# Fitting an antibody Fv to an acidic helical site on a DUF3969 protein

The site on this DUF3969 family protein from Enterobacterales mixes carboxylates with hydrophobic side chains on a largely helical surface. A binder has to cover the nonpolar patches while compensating any charged groups it removes from water.

Target sequence: MKNDMSVIVSMLCKKTPKVMNLIQESLDIFIALRCSSVEEIMNDKTLLDDLNRYVNETLYDEMDLEYGSVIIKIVSNK

Starting Fv: VH: QVQLQESGPGLVKPSQTLSLTCSFSGFSVSPSRIAMGWIRQPSGKGLEWLAHIKRDDEKYYNPSLKSRLTISKDTSKNQVSLKITSVTAADTAVYFCAHLKQVHNIFDYWGQGTLVTVSS VL: DIQMTQSTSSLSASVGDRVTITCRASQSIGKYLNWYQQKPGKAVKLLIYYAINLRSGVPSRFSGSGSGTDYTLTISSLQQEDFATYFCQQFYTSSWTFGQGTKLEIK

In silico complex, binder last:
Amino acid sequence: MKNDMSVIVSMLCKKTPKVMNLIQESLDIFIALRCSSVEEIMNDKTLLDDLNRYVNETLYDEMDLEYGSVIIKIVSNK
Amino acid sequence: QVQLQESGPGLVKPSQTLSLTCSFSGFSVSPSRIAMGWIRQPSGKGLEWLAHIKRDDEKYYNPSLKSRLTISKDTSKNQVSLKITSVTAADTAVYFCAHLKQVHNIFDYWGQGTLVTVSS
Amino acid sequence: DIQMTQSTSSLSASVGDRVTITCRASQSIGKYLNWYQQKPGKAVKLLIYYAINLRSGVPSRFSGSGSGTDYTLTISSLQQEDFATYFCQQFYTSSWTFGQGTKLEIK
Repeated sequence: MKNDMSVIVSMLCKKTPKVMNLIQESLDIFIALRCSSVEEIMNDKTLLDDLNRYVNETLYDEMDLEYGSVIIKIVSNK
Repeated sequence: QVQLQESGPGLVKPSQTLSLTCSFSGFSVSPSRIAMGWIRQPSGKGLEWLAHIKRDDEKYYNPSLKSRLTISKDTSKNQVSLKITSVTAADTAVYFCAHLKQVHNIFDYWGQGTLVTVSS
Repeated sequence: DIQMTQSTSSLSASVGDRVTITCRASQSIGKYLNWYQQKPGKAVKLLIYYAINLRSGVPSRFSGSGSGTDYTLTISSLQQEDFATYFCQQFYTSSWTFGQGTKLEIK
């Protein structure tokens, strides 16, 4: 496979299992509701911005982390 | 570690008010930012959502029971409470509190439940 | 209110079997569906969120599928510890409802 894409997580906060699980949950939900694949997000700046907003809202709500503590980027592995 | 513990009266007489308390600890945010819900299970039956309260104190109630329910949060005691007025035998159930991950709409941690019996 | 129907209230199976539990919504709910596991004497556990996503720490033999009105929870190789009652729950509307549950009994 076939996974030509990587999700890069840039963090200004401590990398803990709880934070990483919340990020993964948020990504899973966003894909389930807003798109069909990670590739679709890479090709659509609006979806990427919405994903980052969703992830940071989750982390603010569950971990009291400031907006911008986490930045999600999706890059081609080629 | 997240801990949730329901506390209730065990036995309540018909027409009285049932009061339940959920004590919580181990979350990564202040008590005022905690979202919590109440779910019940009558004997031999399924789960019924009753109410939840969000971190901004916004409250949501099961429409079929809304006139009888009050949910509230006491952040100084790390507690969320539910009151049910005018109880009948139909309110006999195990009552659960559960933490609401409100951005995701997920009940990710549940208490073990407390049995309340409505009997004369 | 959206009615959630689990047509099978009790299901018997043997260790190693593939088990499928179904849940039908009275209207389309757009994958706004969670699956929970309830065992006697234990706290209820979230298994699957948003129809298909496995919660961290849940064994990979559990999976979810479906869309629209029809959803399934599958256990690919039943284990002794999977004896429990399973509930689906919709949160598409502000009036959240559960299915009535499917009790899985091991033969």

All structures are predictions, and every binding outcome is computed from them rather than measured. Binder residues carry HC (heavy chain) or LC (light chain), and unprefixed residues belong to the target. Numbering is sequential along each chain.

## Step 1: HC Ser28Gln

With HC Ser28Gln, in CDR-H1, predicted binding is essentially unchanged relative to the running best, here the starting design. Glutamine trades serine's hydrogen bond to Lys18 for packing and still touches Met63, while the HC Val103 backbone gains a hydrogen bond to Tyr54. The mutation is not kept.

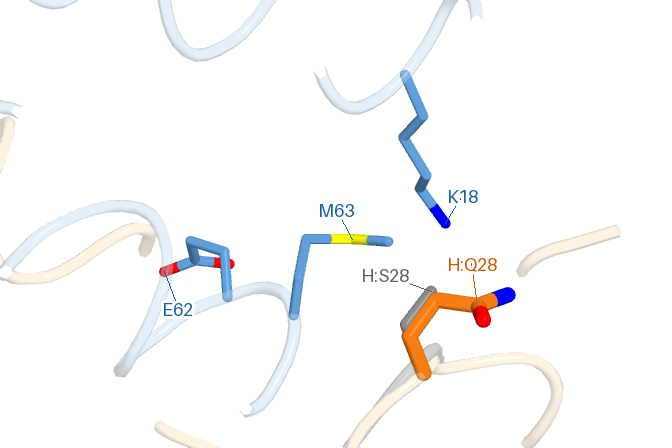
HC Ser28Gln, with the old side chain gray, the new one orange, and target Lys18, Glu62 and Met63 blue. Throughout, dashed lines are the polar contacts of just the one model drawn; some don't hold up in repeat predictions, and the text doesn't count them.

## Step 2: LC Tyr32Asn

LC Tyr32Asn, in CDR-L1, is informative because it hardly moves predicted binding. Tyrosine rests against Leu33, whereas asparagine only grazes it, suggesting that this contact contributes little. Tyrosine stays.

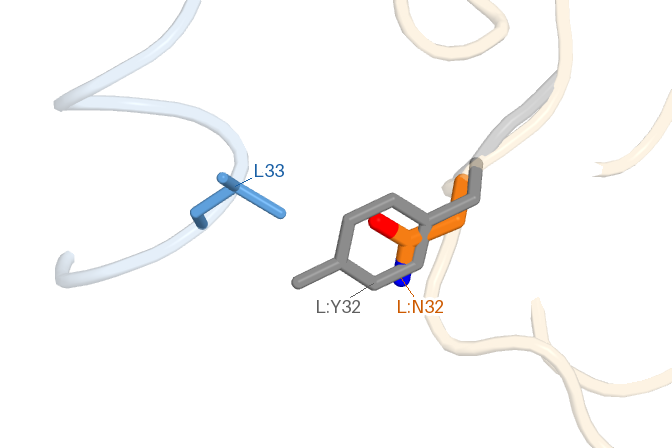
LC Tyr32Asn beside target Leu33.

## Step 3: LC Asn53Arg

According to the prediction, the LC Asn53Arg variant binds far worse than the running best. The CDR-L2 asparagine lies against Asp28, but the variant cannot be placed reliably on the target. Despite its complementary charge, arginine may be too large here.

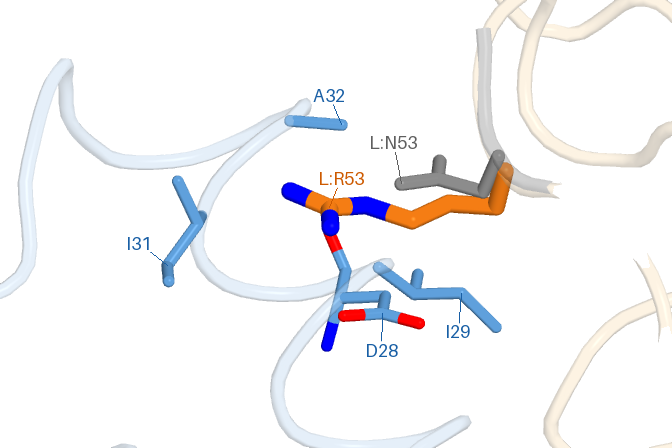
LC Asn53Arg overlaid on the earlier design's pose, with target Asp28, Ile29, Ile31 and Ala32.

## Step 4: HC His104Glu

If HC His104Glu is applied, predicted binding drops sharply. This CDR-H3 histidine hydrogen-bonds to Ser26 and Thr58 and nestles among Glu25, Ile29 and Tyr54. Glutamate yields no dependable pose, plausibly because it removes the ring and brings negative charge beside Glu25.

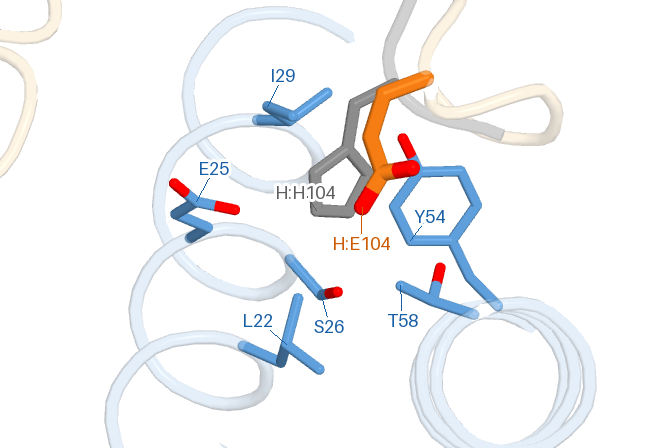
HC His104Glu among target Glu25, Ser26, Ile29, Tyr54 and Thr58.

## Step 5: HC Lys101Arg

With HC Lys101Arg, in CDR-H3, predicted binding improves relative to the running best. Both side chains touch Leu22 and Glu62 and form a salt bridge with Glu25. Elsewhere, LC Ser56 gains a hydrogen bond to Asn21, and HC Asp108 approaches the like-charged Glu62. The broader guanidinium group may engage Glu25 better, although the contacts do not establish this. The mutation is carried forward.

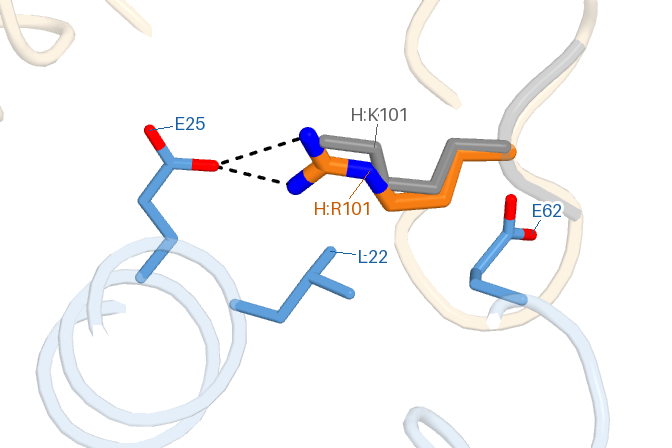
HC Lys101Arg with target Leu22, Glu25 and Glu62.

## Step 6: HC His104Ser

HC His104Ser is informative because it impairs predicted binding. Serine loses the hydrogen bonds to Ser26 and Thr58 and scarcely reaches Ile29 and Tyr54. HC Arg55 and HC Arg101 also lose packing. A small polar group apparently cannot fill the histidine's space.

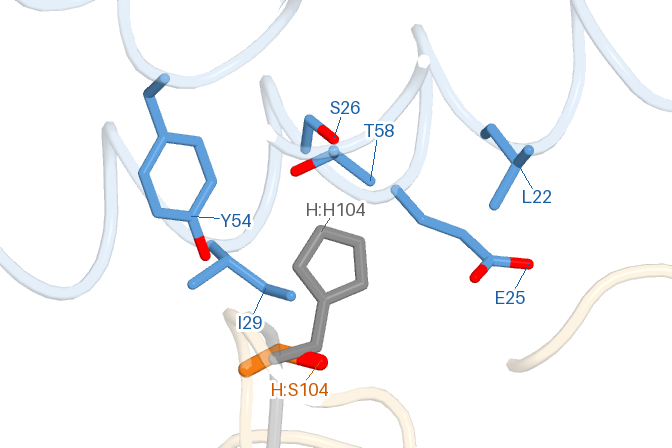
HC His104Ser among target Ser26, Ile29, Tyr54 and Thr58.

## Step 7: HC Arg101Val

The HC Arg101Val variant is predicted to bind far worse than the running best, and its placement is uncertain. Short, neutral valine cannot reproduce the salt bridge to Glu25 and probably lacks arginine's reach toward Leu22 and Glu62.

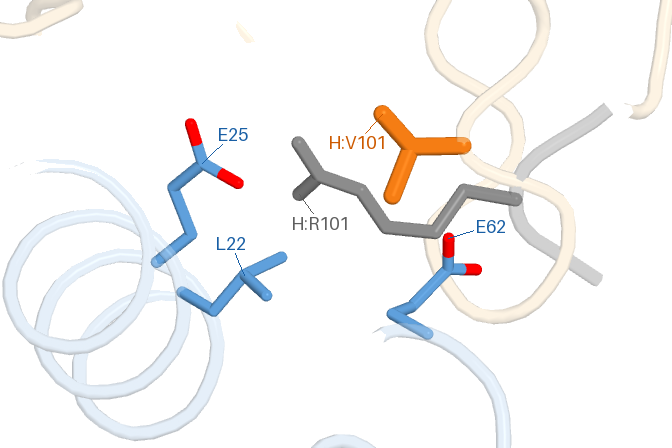
HC Arg101Val with target Leu22, Glu25 and Glu62.

## Step 8: HC Val29Ile and HC Arg33Tyr

If HC Val29Ile and HC Arg33Tyr are applied together in CDR-H1, modelled binding falls steeply. Beforehand, valine contacts Glu62, Met63 and Asp64, while arginine hydrogen-bonds to the Tyr60 backbone and pairs with Asp64. No reliable pose emerges afterward. Losing that salt bridge is a plausible cause, but neither mutation is tested alone.

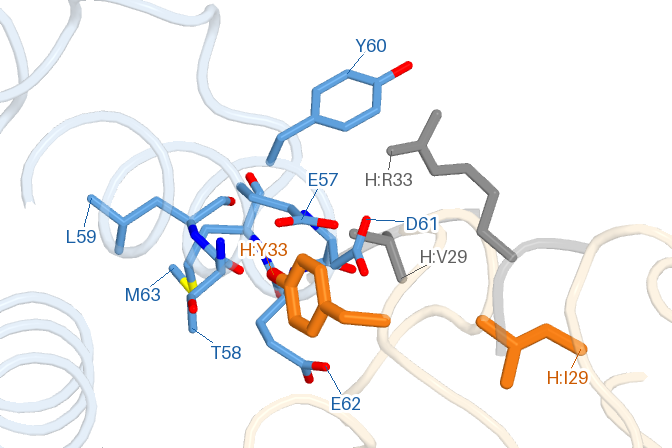
HC Val29Ile and HC Arg33Tyr overlaid on the earlier design's pose, with target Glu57 through Met63.

## Step 9: HC His104Thr and LC Asn53Leu

With HC His104Thr and LC Asn53Leu, predicted binding is greatly weakened relative to the running best. Threonine retains only Ile29 among the histidine's partners. Leucine keeps the Asp28 contact and adds Ile29, while LC Tyr49 loses its hydrogen bond to Asp28. Earlier steps make histidine loss a likely contributor, although leucine's share is unknown.

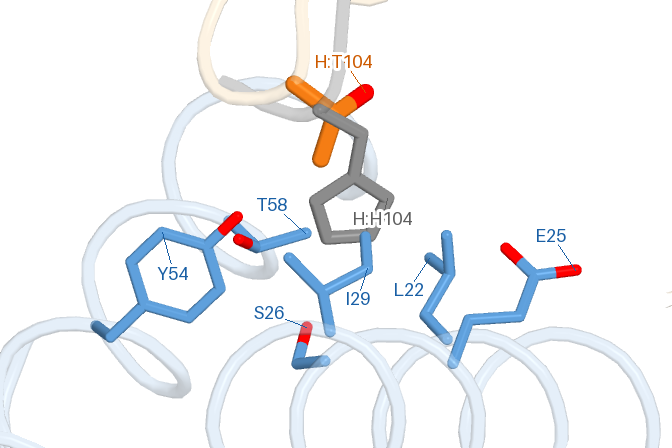
HC His104Thr among target Ser26, Ile29, Tyr54 and Thr58.

## Step 10: HC Ser28Gln and HC Val29Thr

Combining HC Ser28Gln and HC Val29Thr is informative because it improves predicted binding. Glutamine keeps the Met63 contact but gives up the Lys18 hydrogen bond. Threonine leaves Met63 and Asp64, stays against Glu62 and hydrogen-bonds to the Asp61 backbone. HC Arg55, in CDR-H2, gains a salt bridge to Glu57. Glutamine alone makes little difference in step 1, so the benefit may come from threonine's hydroxyl or from the combination. Both mutations are carried forward.

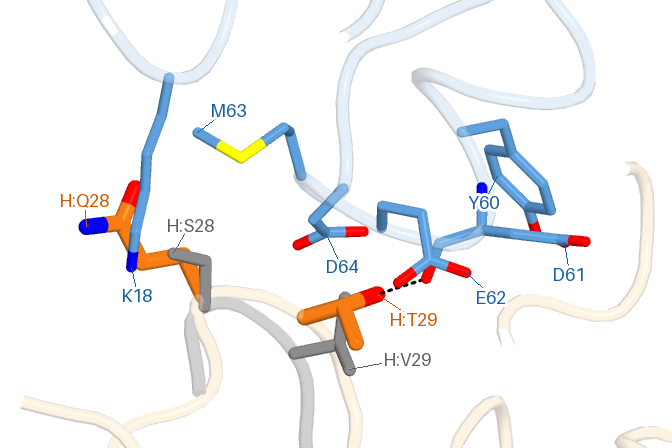
HC Ser28Gln and HC Val29Thr with target Lys18 and Tyr60 through Asp64.

## Step 11: LC Tyr32Phe

According to the prediction, the LC Tyr32Phe variant binds about as well as the running best. Either ring lies against Leu33, so the hydroxyl appears dispensable. Tyrosine is retained.

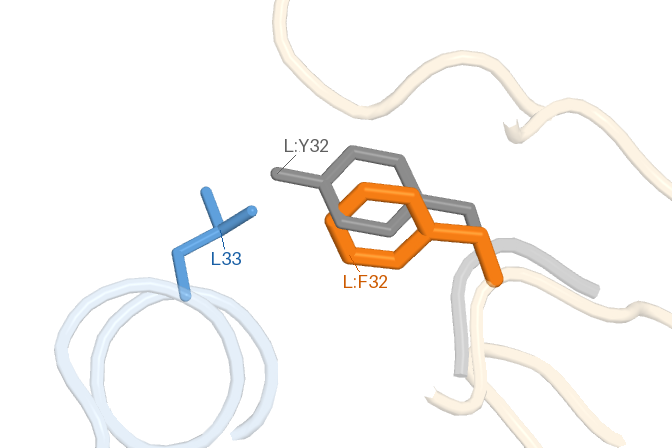
LC Tyr32Phe beside target Leu33.

## Step 12: HC His99Asn

If HC His99Asn is applied in CDR-H3, computed binding goes down sharply. Both residues merely brush Glu62, so their direct contacts do not explain the result. LC Ser56 loses a hydrogen bond to Glu25, which may reflect an indirect change in loop shape or chain packing.

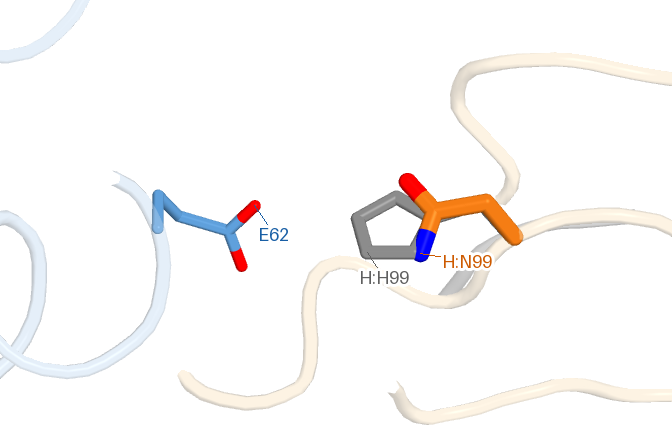
HC His99Asn near target Glu62.

## Step 13: HC Arg101Asn

With HC Arg101Asn, predicted binding is much weaker than that of the running best. Asparagine still touches Glu62 but loses Leu22 and the Glu25 salt bridge. Glu25 also exchanges a hydrogen bond from LC Ser56 for one from HC His104. As with valine, length and positive charge seem to be missing.

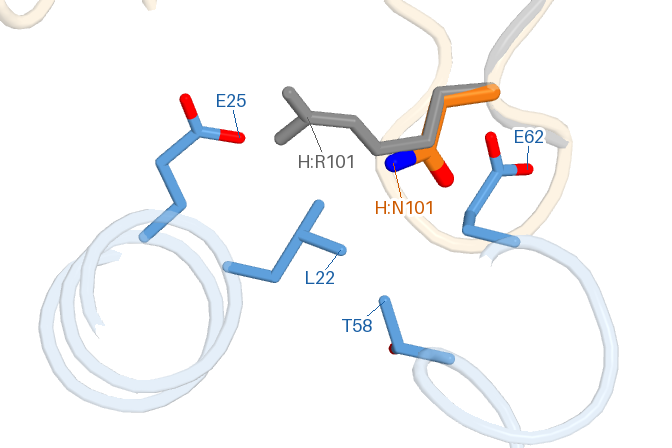
HC Arg101Asn with target Leu22, Glu25, Thr58 and Glu62.

## Step 14: LC Tyr49Lys

LC Tyr49Lys is informative because it severely impairs predicted binding. This framework tyrosine covers Glu25, Asp28 and Ile29 and hydrogen-bonds to Asp28. The lysine variant has no trustworthy pose, suggesting that a flexible cation cannot replace the ring, even beside carboxylates.

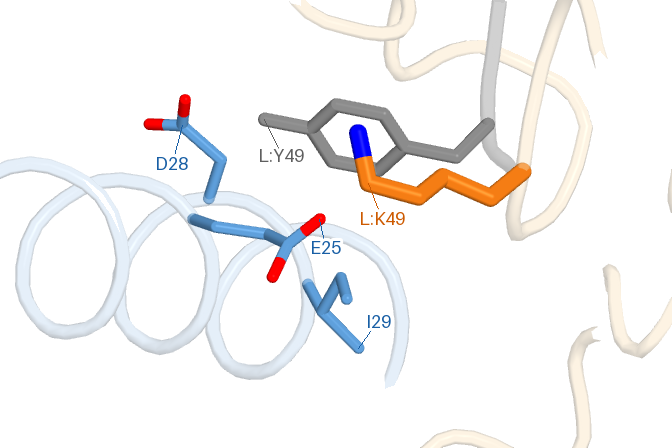
LC Tyr49Lys with target Glu25, Asp28 and Ile29.

## Step 15: HC Val103Leu

The HC Val103Leu variant is predicted to bind better than the running best. This CDR-H3 position keeps its backbone hydrogen bond to Tyr54 and its Glu57 contact, while packing shifts from Tyr54 to Thr58. New salt bridges join HC Arg33 to Asp61 and HC Arg55 to Glu62, and HC Arg55 replaces HC Thr29 in bonding to the Asp61 backbone. The longer side chain may seat the neighbouring loops more favourably. The mutation is kept.

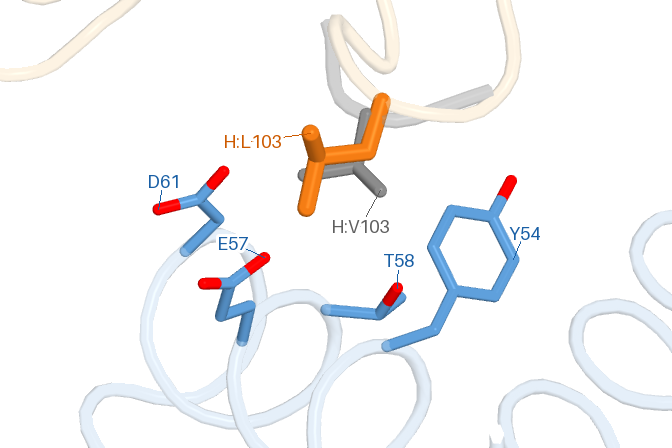
HC Val103Leu with target Tyr54, Glu57, Thr58 and Asp61.

## HC Ser28Gln, Val29Thr, Lys101Arg and Val103Leu together

The overall best design carries these HC mutations and an unchanged LC. It is predicted to bind far better than the start, with a confidently modelled interface.

Final Fv: VH: QVQLQESGPGLVKPSQTLSLTCSFSGFQTSPSRIAMGWIRQPSGKGLEWLAHIKRDDEKYYNPSLKSRLTISKDTSKNQVSLKITSVTAADTAVYFCAHLRQLHNIFDYWGQGTLVTVSS VL: DIQMTQSTSSLSASVGDRVTITCRASQSIGKYLNWYQQKPGKAVKLLIYYAINLRSGVPSRFSGSGSGTDYTLTISSLQQEDFATYFCQQFYTSSWTFGQGTKLEIK

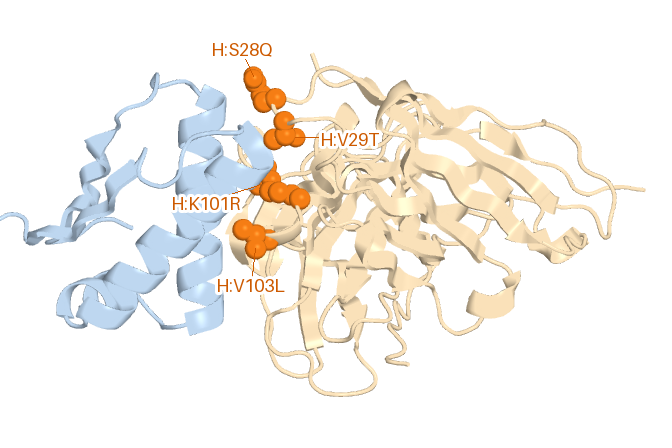
The final complex, with the target pale blue, the binder pale orange and side chains that differ from the start as orange spheres.

## What the target wants

The predictions favour an interface centred on CDR-H3. HC position 101 needs a long cation to reach Glu25, preferably arginine. HC His104 supplies both ring packing and a hydrogen bond to Ser26, and leucine is preferred to valine at HC position 103. Around this core, HC Arg33 and HC Arg55 pair with Asp61, Glu62 and Asp64, while aromatic LC Tyr49 covers Asp28 and Ile29. Polar HC Gln28 and HC Thr29 are favoured together, and LC position 32 tolerates asparagine or phenylalanine.

The predictions argue against short neutral residues at HC position 101, small or acidic ones at HC position 104, and asparagine in place of HC His99, despite its marginal contact. Positive charge is not favoured everywhere on this acidic surface: lysine at LC position 49 and arginine at LC position 53 both sharply reduce predicted binding.